Reshaping a minibinder for a Chthonomonas receiver domain

The target was a response regulator receiver domain from Chthonomonas.

Target sequence: MNPSSTPTVLIVNPDLLSSSRLESALKSLGWSVITARTQDEALARLHHLTPTLVLINFNIEGLQPLVITERAKSLHPSIKVLGFVSHTRLSEMRPKAQIAGCDKLVANSALQERLPQILAGLFPKRAALKNAK

Starting minibinder: SSDEEIREILQKFAKQLKQLPPKDYESLLKQLLQLRKEFPGIDDNPEFKRKYNKLKKEMKRKVKEYKERKKKEGNQ

Predicted structure:
Amino acid sequence: MNPSSTPTVLIVNPDLLSSSRLESALKSLGWSVITARTQDEALARLHHLTPTLVLINFNIEGLQPLVITERAKSLHPSIKVLGFVSHTRLSEMRPKAQIAGCDKLVANSALQERLPQILAGLFPKRAALKNAK
Amino acid sequence: SSDEEIREILQKFAKQLKQLPPKDYESLLKQLLQLRKEFPGIDDNPEFKRKYNKLKKEMKRKVKEYKERKKKEGNQ
């Protein structure tokens, strides 16, 4: 692992407003952001690069987020996958996401309100390094 | 500020319209219409109002053209 490297997140989200807000929030937390707005673009990105985190919108019918999750884990087992979905669909989607290899599926509001805490949970070694000083 | 966020998101819509394939134009238009509800301040700034209305007009035209093309292809 190259400790001087900025971590990269691939945001897979066709919604421009939420993607723009997530991009800004992640950049403010020190992440390099790459975006994919379609299923094909997401799969092409995963074929050619290894992000630290894949952040996937589970609400949009134009995506197959379970397929994207499975592909990410198959190509790069070290990738963490974080999904977000409407609160009303969370119970339905969480077991499916878990089977596909998704590391965490959260409600939209949780992502908006607690992104740093969610990331600290996914990357506890990184969070410990920032807090040790 | 709210104004800087409105400016940035309108620019992103303009860029995305140039990059998306035609089959995705209707989804983008729906997002643009929803944007007005998230940012009523668009109506309070003449520059934002002009840019928003120009984008909406262009997106509606592209959606109409795509649907007409798909209808003609289905009639073959």

All structures and effects on binding described here came from computational prediction, not from laboratory measurement.

The first variant, Ile9Ser, changed an isoleucine in the binder's first helix that rested against the target's Leu16 and Leu17. The swap was predicted to strongly disfavor complex formation, so the starting design remained the reference, the design to beat. No reliable bound arrangement emerged. A small, polar serine probably could not cover those two greasy leucines.

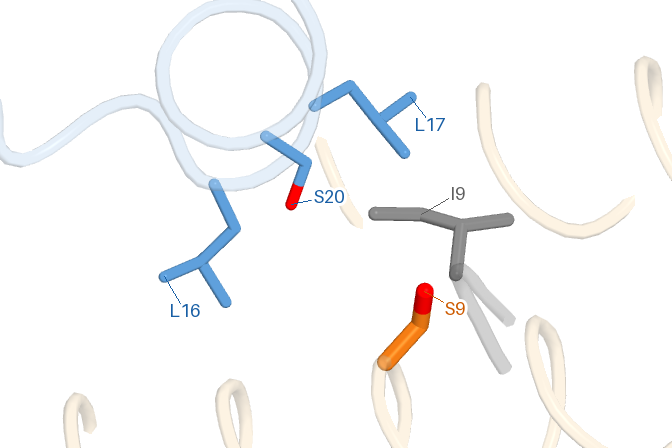
Ile9Ser near the target's Leu16, Leu17 and Ser20, with the old side chain in gray, the new one in orange and target residues in blue. The close-ups each come from a single predicted structure, whose polar contacts are dashed; the text follows the consensus of the predictions, so the two can differ.

Leu20Gly removed a side chain from a binder loop that had no consistent contact with the target. In this variant, the modelled bond with the target was far stronger than in the reference, and it became the new reference. Gly20 made no steady contact either, but the binder's Asp24 gained a salt bridge to the target's Arg37. Glycine allows unusual backbone angles, which may have let the loop settle and bring Asp24 into reach.

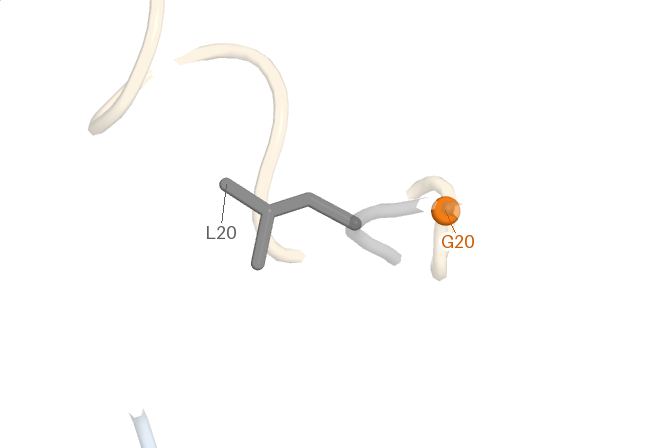
Leu20Gly, with no target residue close enough to be drawn.

Gln31Met/Phe39Leu altered two binder positions. Gln31, in the second helix, hydrogen-bonded to the backbone of the target's Pro14 and Leu16 and lay against its Asp15, while Phe39, in a loop, touched the target's Leu17. The pair's predicted affinity trailed the reference's by a wide margin, and the binder could not be placed with confidence. Methionine cannot reproduce glutamine's hydrogen bonds, a plausible cause, though the smaller side chain at 39 may have contributed.

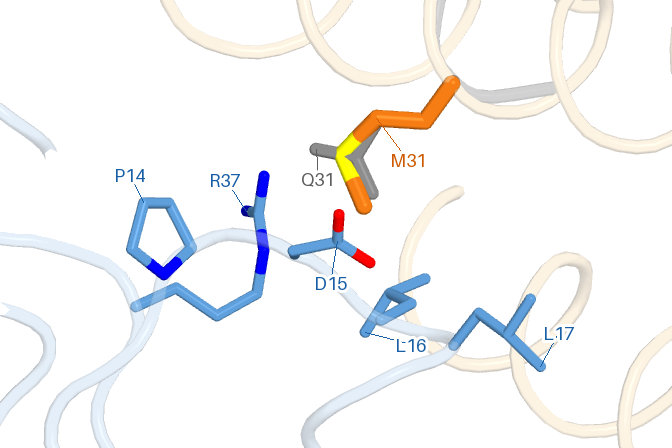
Gln31Met laid onto the earlier design's pose, with the target's Pro14, Asp15, Leu16, Leu17 and Arg37.

Gln19Thr replaced a glutamine late in the binder's first helix that had no lasting hold on the target. Engineered into the reference, it loosened predicted binding. Thr19 also lacked a steady partner, so the contacts did not explain the loss. Threonine's branched side chain may simply have suited the helix less well.

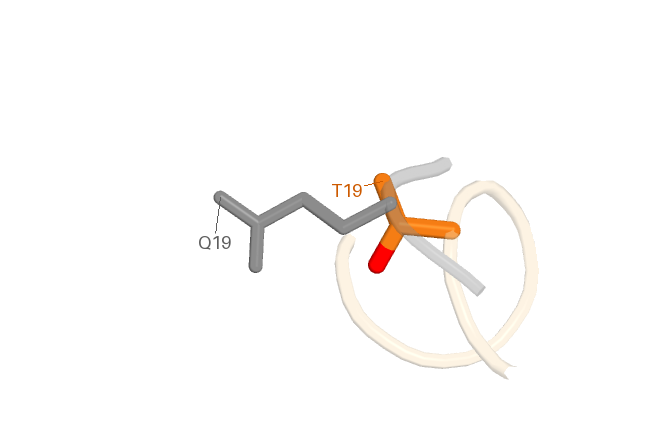
Gln19Thr, with no target residue near enough to show.

Ile9Leu rearranged the binder side chain lying against the target's Leu16 and Leu17 without changing its size. In the prediction, it heavily disfavored complex formation. Leu9 kept only the Leu17 contact, and the binder's Gln16 also lost touch with the target's Leu16. In this design, the different branching seemed to leave Leu16 less well covered.

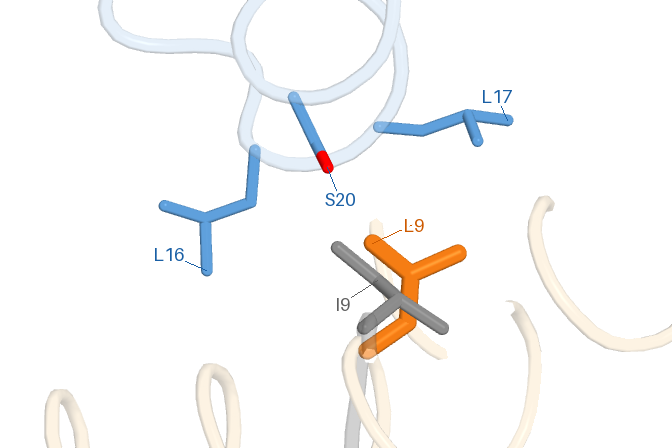
Ile9Leu beside the target's Leu16, Leu17 and Ser20.

Glu8Thr changed a residue in the binder's first helix that only grazed the target's Ser20. The computed bond with the target was about as strong as in the reference, and the swap was not kept. Thr8 brushed the same serine, suggesting a peripheral position where the charge mattered little.

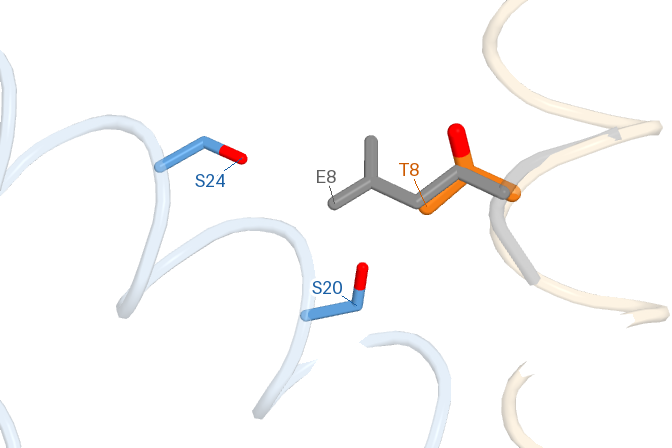
Glu8Thr with the target's Ser20 and Ser24.

Lys12Tyr/Glu38Ile replaced two charged binder residues. Lys12 touched the target's Ser20 and formed a salt bridge with its Glu23, while Glu38 leaned on the target's Leu17 and paired with its Arg21. The expected affinity fell far below the reference's, and no dependable complex was found. Removing both charge pairs was a likely cause, but the effects of the two swaps could not be separated.

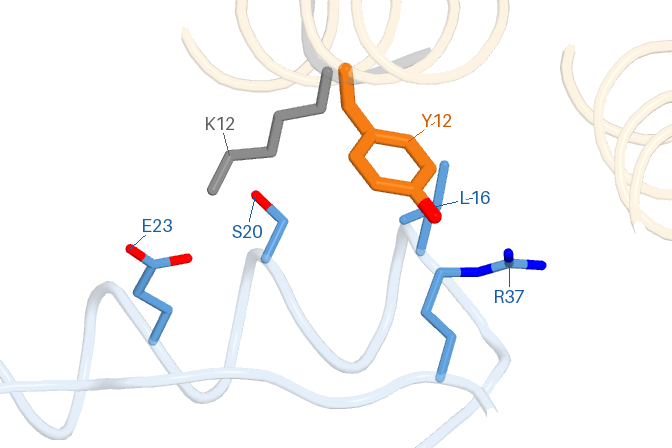
Lys12Tyr overlaid on the earlier design's pose, with the target's Leu16, Ser20, Glu23 and Arg37.

Leu28Ile altered a leucine in the binder's second helix that nestled against the target's Leu16 and Arg37. Introduced into the reference, it weakened modelled binding. Ile28 still reached Leu16 but not Arg37, and the binder's Asp24 lost its salt bridge to that arginine. Leucine's shape may have helped hold the long arginine side chain where the aspartate could meet it.

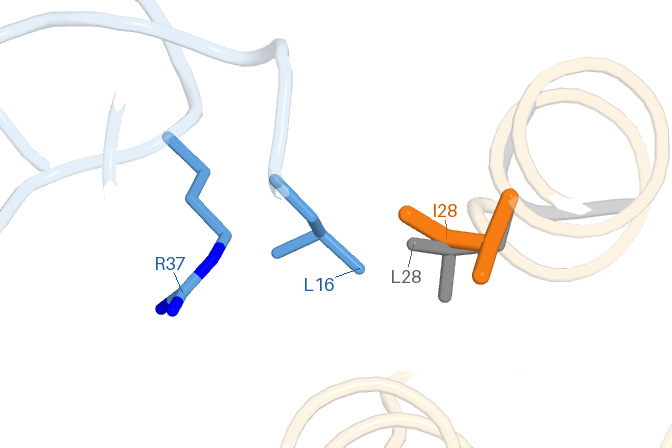
Leu28Ile next to the target's Leu16 and Arg37.

Gln16Phe/Leu28Met changed two binder residues that each contacted the target's Leu16 and Arg37. Together, the swaps were predicted to make complex formation much less favorable, and the binder had no well-defined position. A bulky ring and a longer chain may have crowded this shared patch, though neither swap was tested alone.

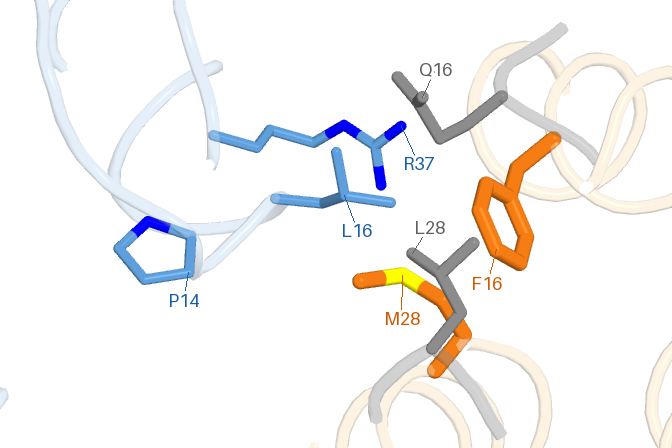
Gln16Phe/Leu28Met with the target's Pro14, Leu16 and Arg37.

Asp24Trp put a large aromatic residue in place of the binder aspartate that paired with the target's Arg37. The variant's predicted bond with the target was far weaker than the reference's. With no trustworthy structure to inspect, the simplest inference was that the lost salt bridge mattered, perhaps along with the added bulk.

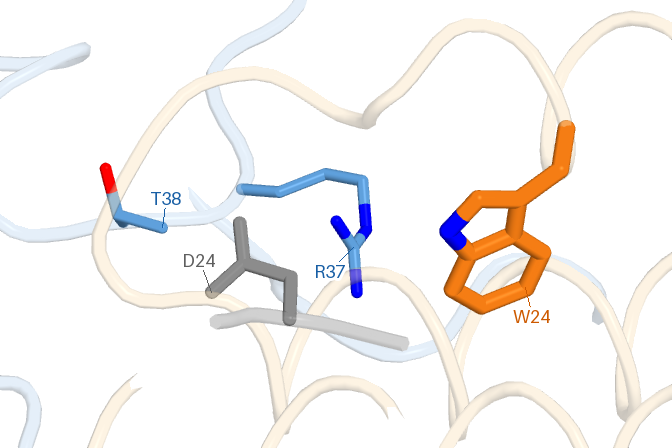
Asp24Trp laid onto the earlier design's pose, near the target's Arg37 and Thr38.

Glu5His/Asp24Ile exchanged two acidic binder residues, which formed salt bridges with the target's Arg21 and Arg37, respectively. The computed affinity lagged far behind the reference's, and the binding arrangement was uncertain. This fitted a need for negative charge at 24, although His5 could have shared the blame.

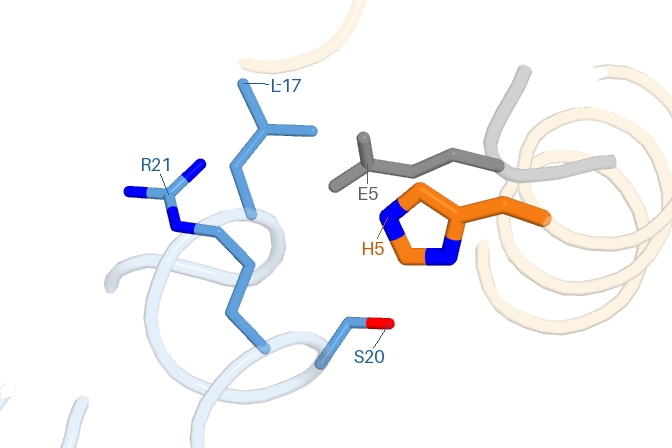
Glu5His with the target's Leu17, Ser20 and Arg21.

Glu38Trp changed the binder glutamate that lay against the target's Leu17 and paired with its Arg21. Built into the reference, it sharply loosened predicted binding and left no convincing complex. Tryptophan offers plenty of hydrophobic surface, but it cannot balance arginine's charge and may have been too large for the site.

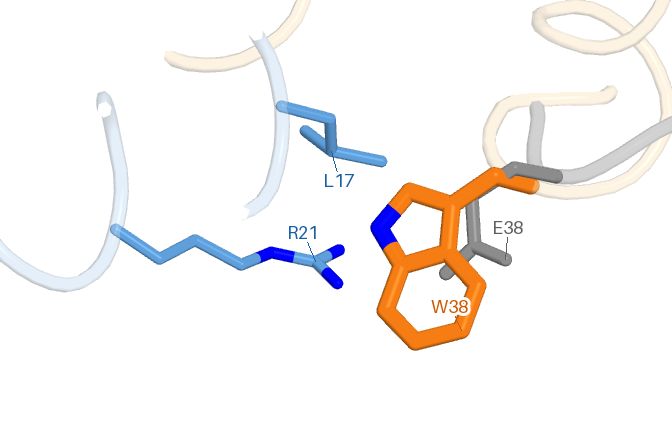
Glu38Trp overlaid on the earlier design's pose, beside the target's Leu17 and Arg21.

Ile9Arg/Phe13His replaced two hydrophobic residues in the binder's first helix. Both touched the target's Leu16, and Ile9 also met its Leu17. The pair was expected to greatly disfavor complex formation, and no placement of the binder was reliable. Burying charged or polar groups against leucines is costly, which probably counted against one or both swaps.

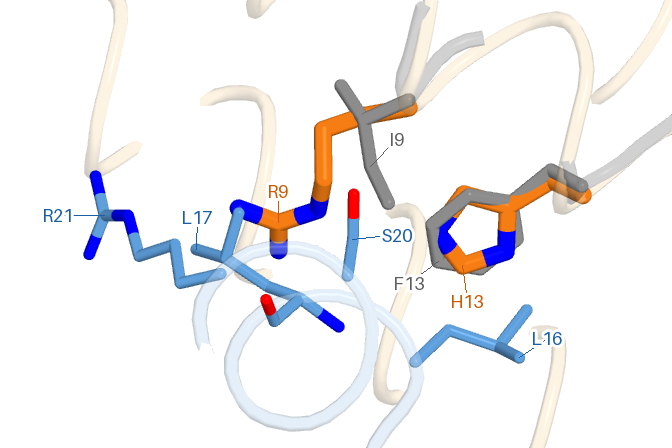
Ile9Arg/Phe13His laid onto the earlier design's pose, with the target's Leu16, Leu17, Ser20 and Arg21.

Ile9Trp enlarged the binder side chain touching the target's Leu16 and Leu17 while keeping it hydrophobic. The modelled bond with the target was much weaker than in the reference, with no clear bound structure. Greasiness alone was apparently not enough, and the broad ring probably did not fit.

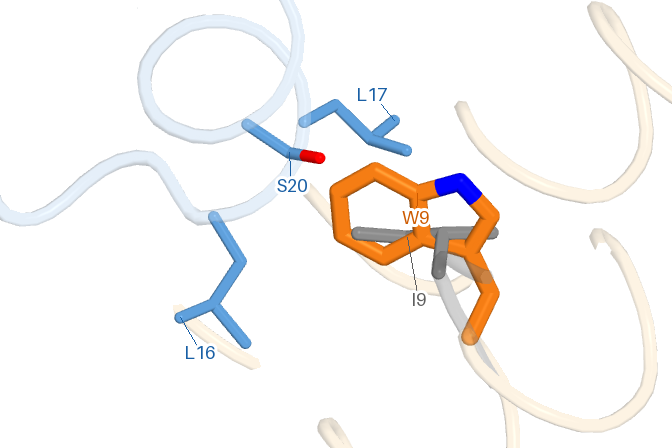
Ile9Trp near the target's Leu16, Leu17 and Ser20.

Gln16Ala trimmed the binder glutamine that rested on the target's Leu16 and Arg37. Its predicted affinity exceeded the reference's, making Gln16Ala/Leu20Gly the new reference. Ala16 only skimmed those two target residues, but the backbone of the binder's Gly20 gained a hydrogen bond to Arg37. A small, helix-friendly alanine may have made room for the arginine to approach the loop.

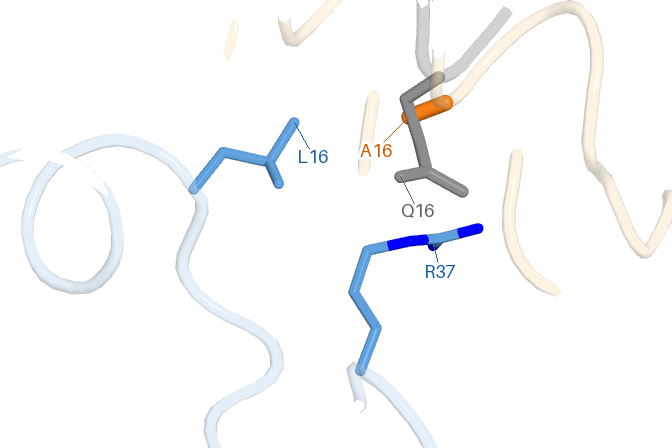
Gln16Ala beside the target's Leu16 and Arg37.

Gln31Phe replaced the binder glutamine that touched the target's Asp15 and hydrogen-bonded to its backbone at Pro14 and Leu16. Placed in the reference, it greatly loosened computed binding, and the binder found no assured position. Like methionine earlier, phenylalanine lacked the amide for those bonds. Because this swap came alone, it pointed more directly to the importance of Gln31.

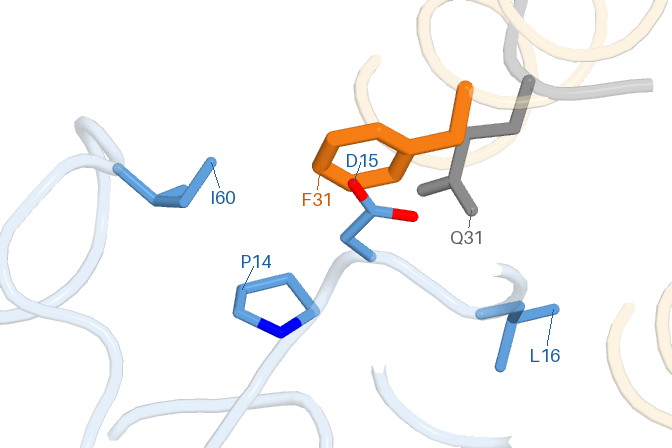
Gln31Phe with the target's Pro14, Asp15, Leu16 and Ile60.

Lys70Arg/Lys72Arg exchanged two lysines in the binder's fourth helix, neither in regular contact with the target. The swaps were predicted to leave complex formation essentially unaffected and were not carried forward. The arginines kept the positive charge and likewise stayed out of the interface, which probably explained the tie.

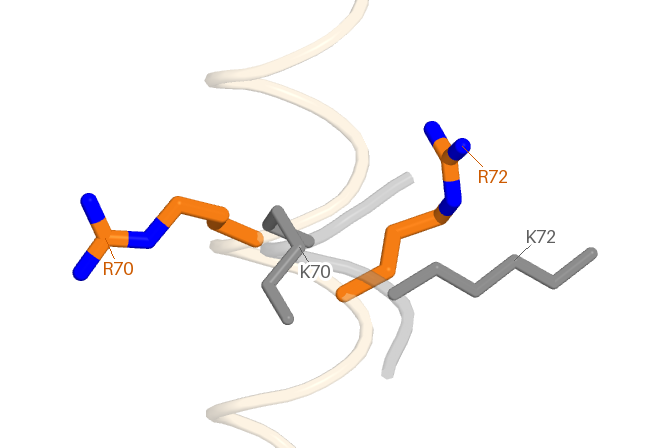
Lys70Arg/Lys72Arg, with no target residue close enough to appear.

Ile9Leu/Ile42Val changed the binder isoleucine touching the target's Leu16 and Leu17, along with one in the binder's third helix that had no steady target contact. The predicted bond with the target was stronger than in the reference, and this variant took its place. Leu9 lay against the target's Leu17 and Ser20, and the binder's Gln34 also reached Leu17. Meanwhile, the binder's Glu5, Lys12 and Phe39 lost their contacts with the target's Arg21, Ser20 and Leu17, respectively.

Ile9Leu alone had fared far worse, but that was before Gln16Ala. Val42 may have adjusted the packing of the binder's helices, or Ala16 may have changed what fitted at position 9. No variant separated these possibilities, and the contacts did not settle the question.

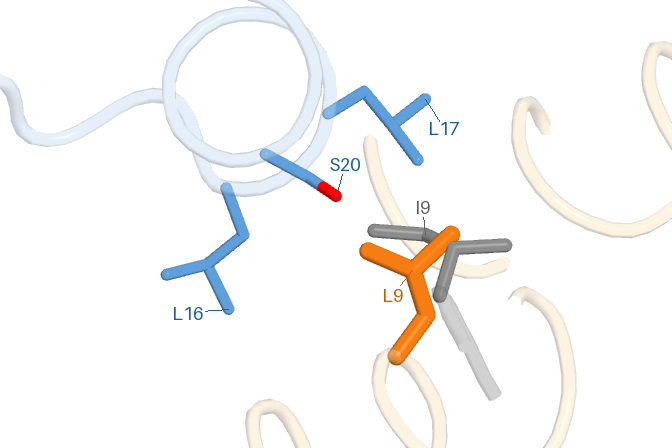
Ile9Leu with the target's Leu16, Leu17 and Ser20.

The best design overall was Ile9Leu/Gln16Ala/Leu20Gly/Ile42Val, with a confidently modelled interface and predicted binding far better than at the start.

Its sequence: SSDEEIRELLQKFAKALKQGPPKDYESLLKQLLQLRKEFPGVDDNPEFKRKYNKLKKEMKRKVKEYKERKKKEGNQ

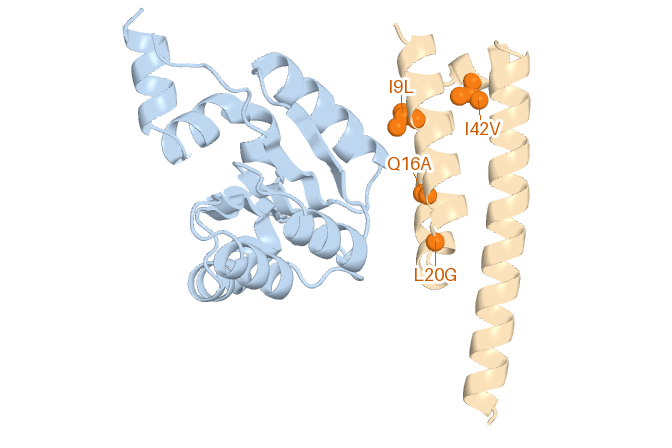
The whole final complex, with the target in pale blue, the binder in pale orange and side chains that differ from the start as orange spheres.

The predictions favored a binder that covered the target's Leu16 and Leu17 with well-fitted, mostly hydrophobic side chains. In the best design, the binder's Phe13 and Leu28 met the first leucine, while its Leu9, Gln34 and Leu35 met the second. Position 9 suited a medium-sized aliphatic residue, with the choice of isoleucine or leucine depending on the rest of the binder. Beside this patch, glutamine was favored at binder position 31, where it hydrogen-bonded to the target's backbone.

Around that center, the predictions favored complementary charges, pairing the binder's Lys12, Asp24 and Glu38 with the target's Glu23, Arg37 and Arg21. Arg37 appeared especially important. Small residues at binder positions 16 and 20 each brought a new polar interaction with it, and Leu28 supported it. In the best design, the binder's Gln19 also hydrogen-bonded to both Arg37 and the target's Glu41. One possible repulsion, between the binder's Lys15 and the target's Arg45, went untested.

The predictions argued against polar or very large residues at binder position 9, threonine at 19, isoleucine at 28, and hydrophobic replacements for Asp24, Gln31 or Glu38. Every variant that introduced an aromatic ring at the interface fared far worse, whereas every predicted gain included making a side chain smaller.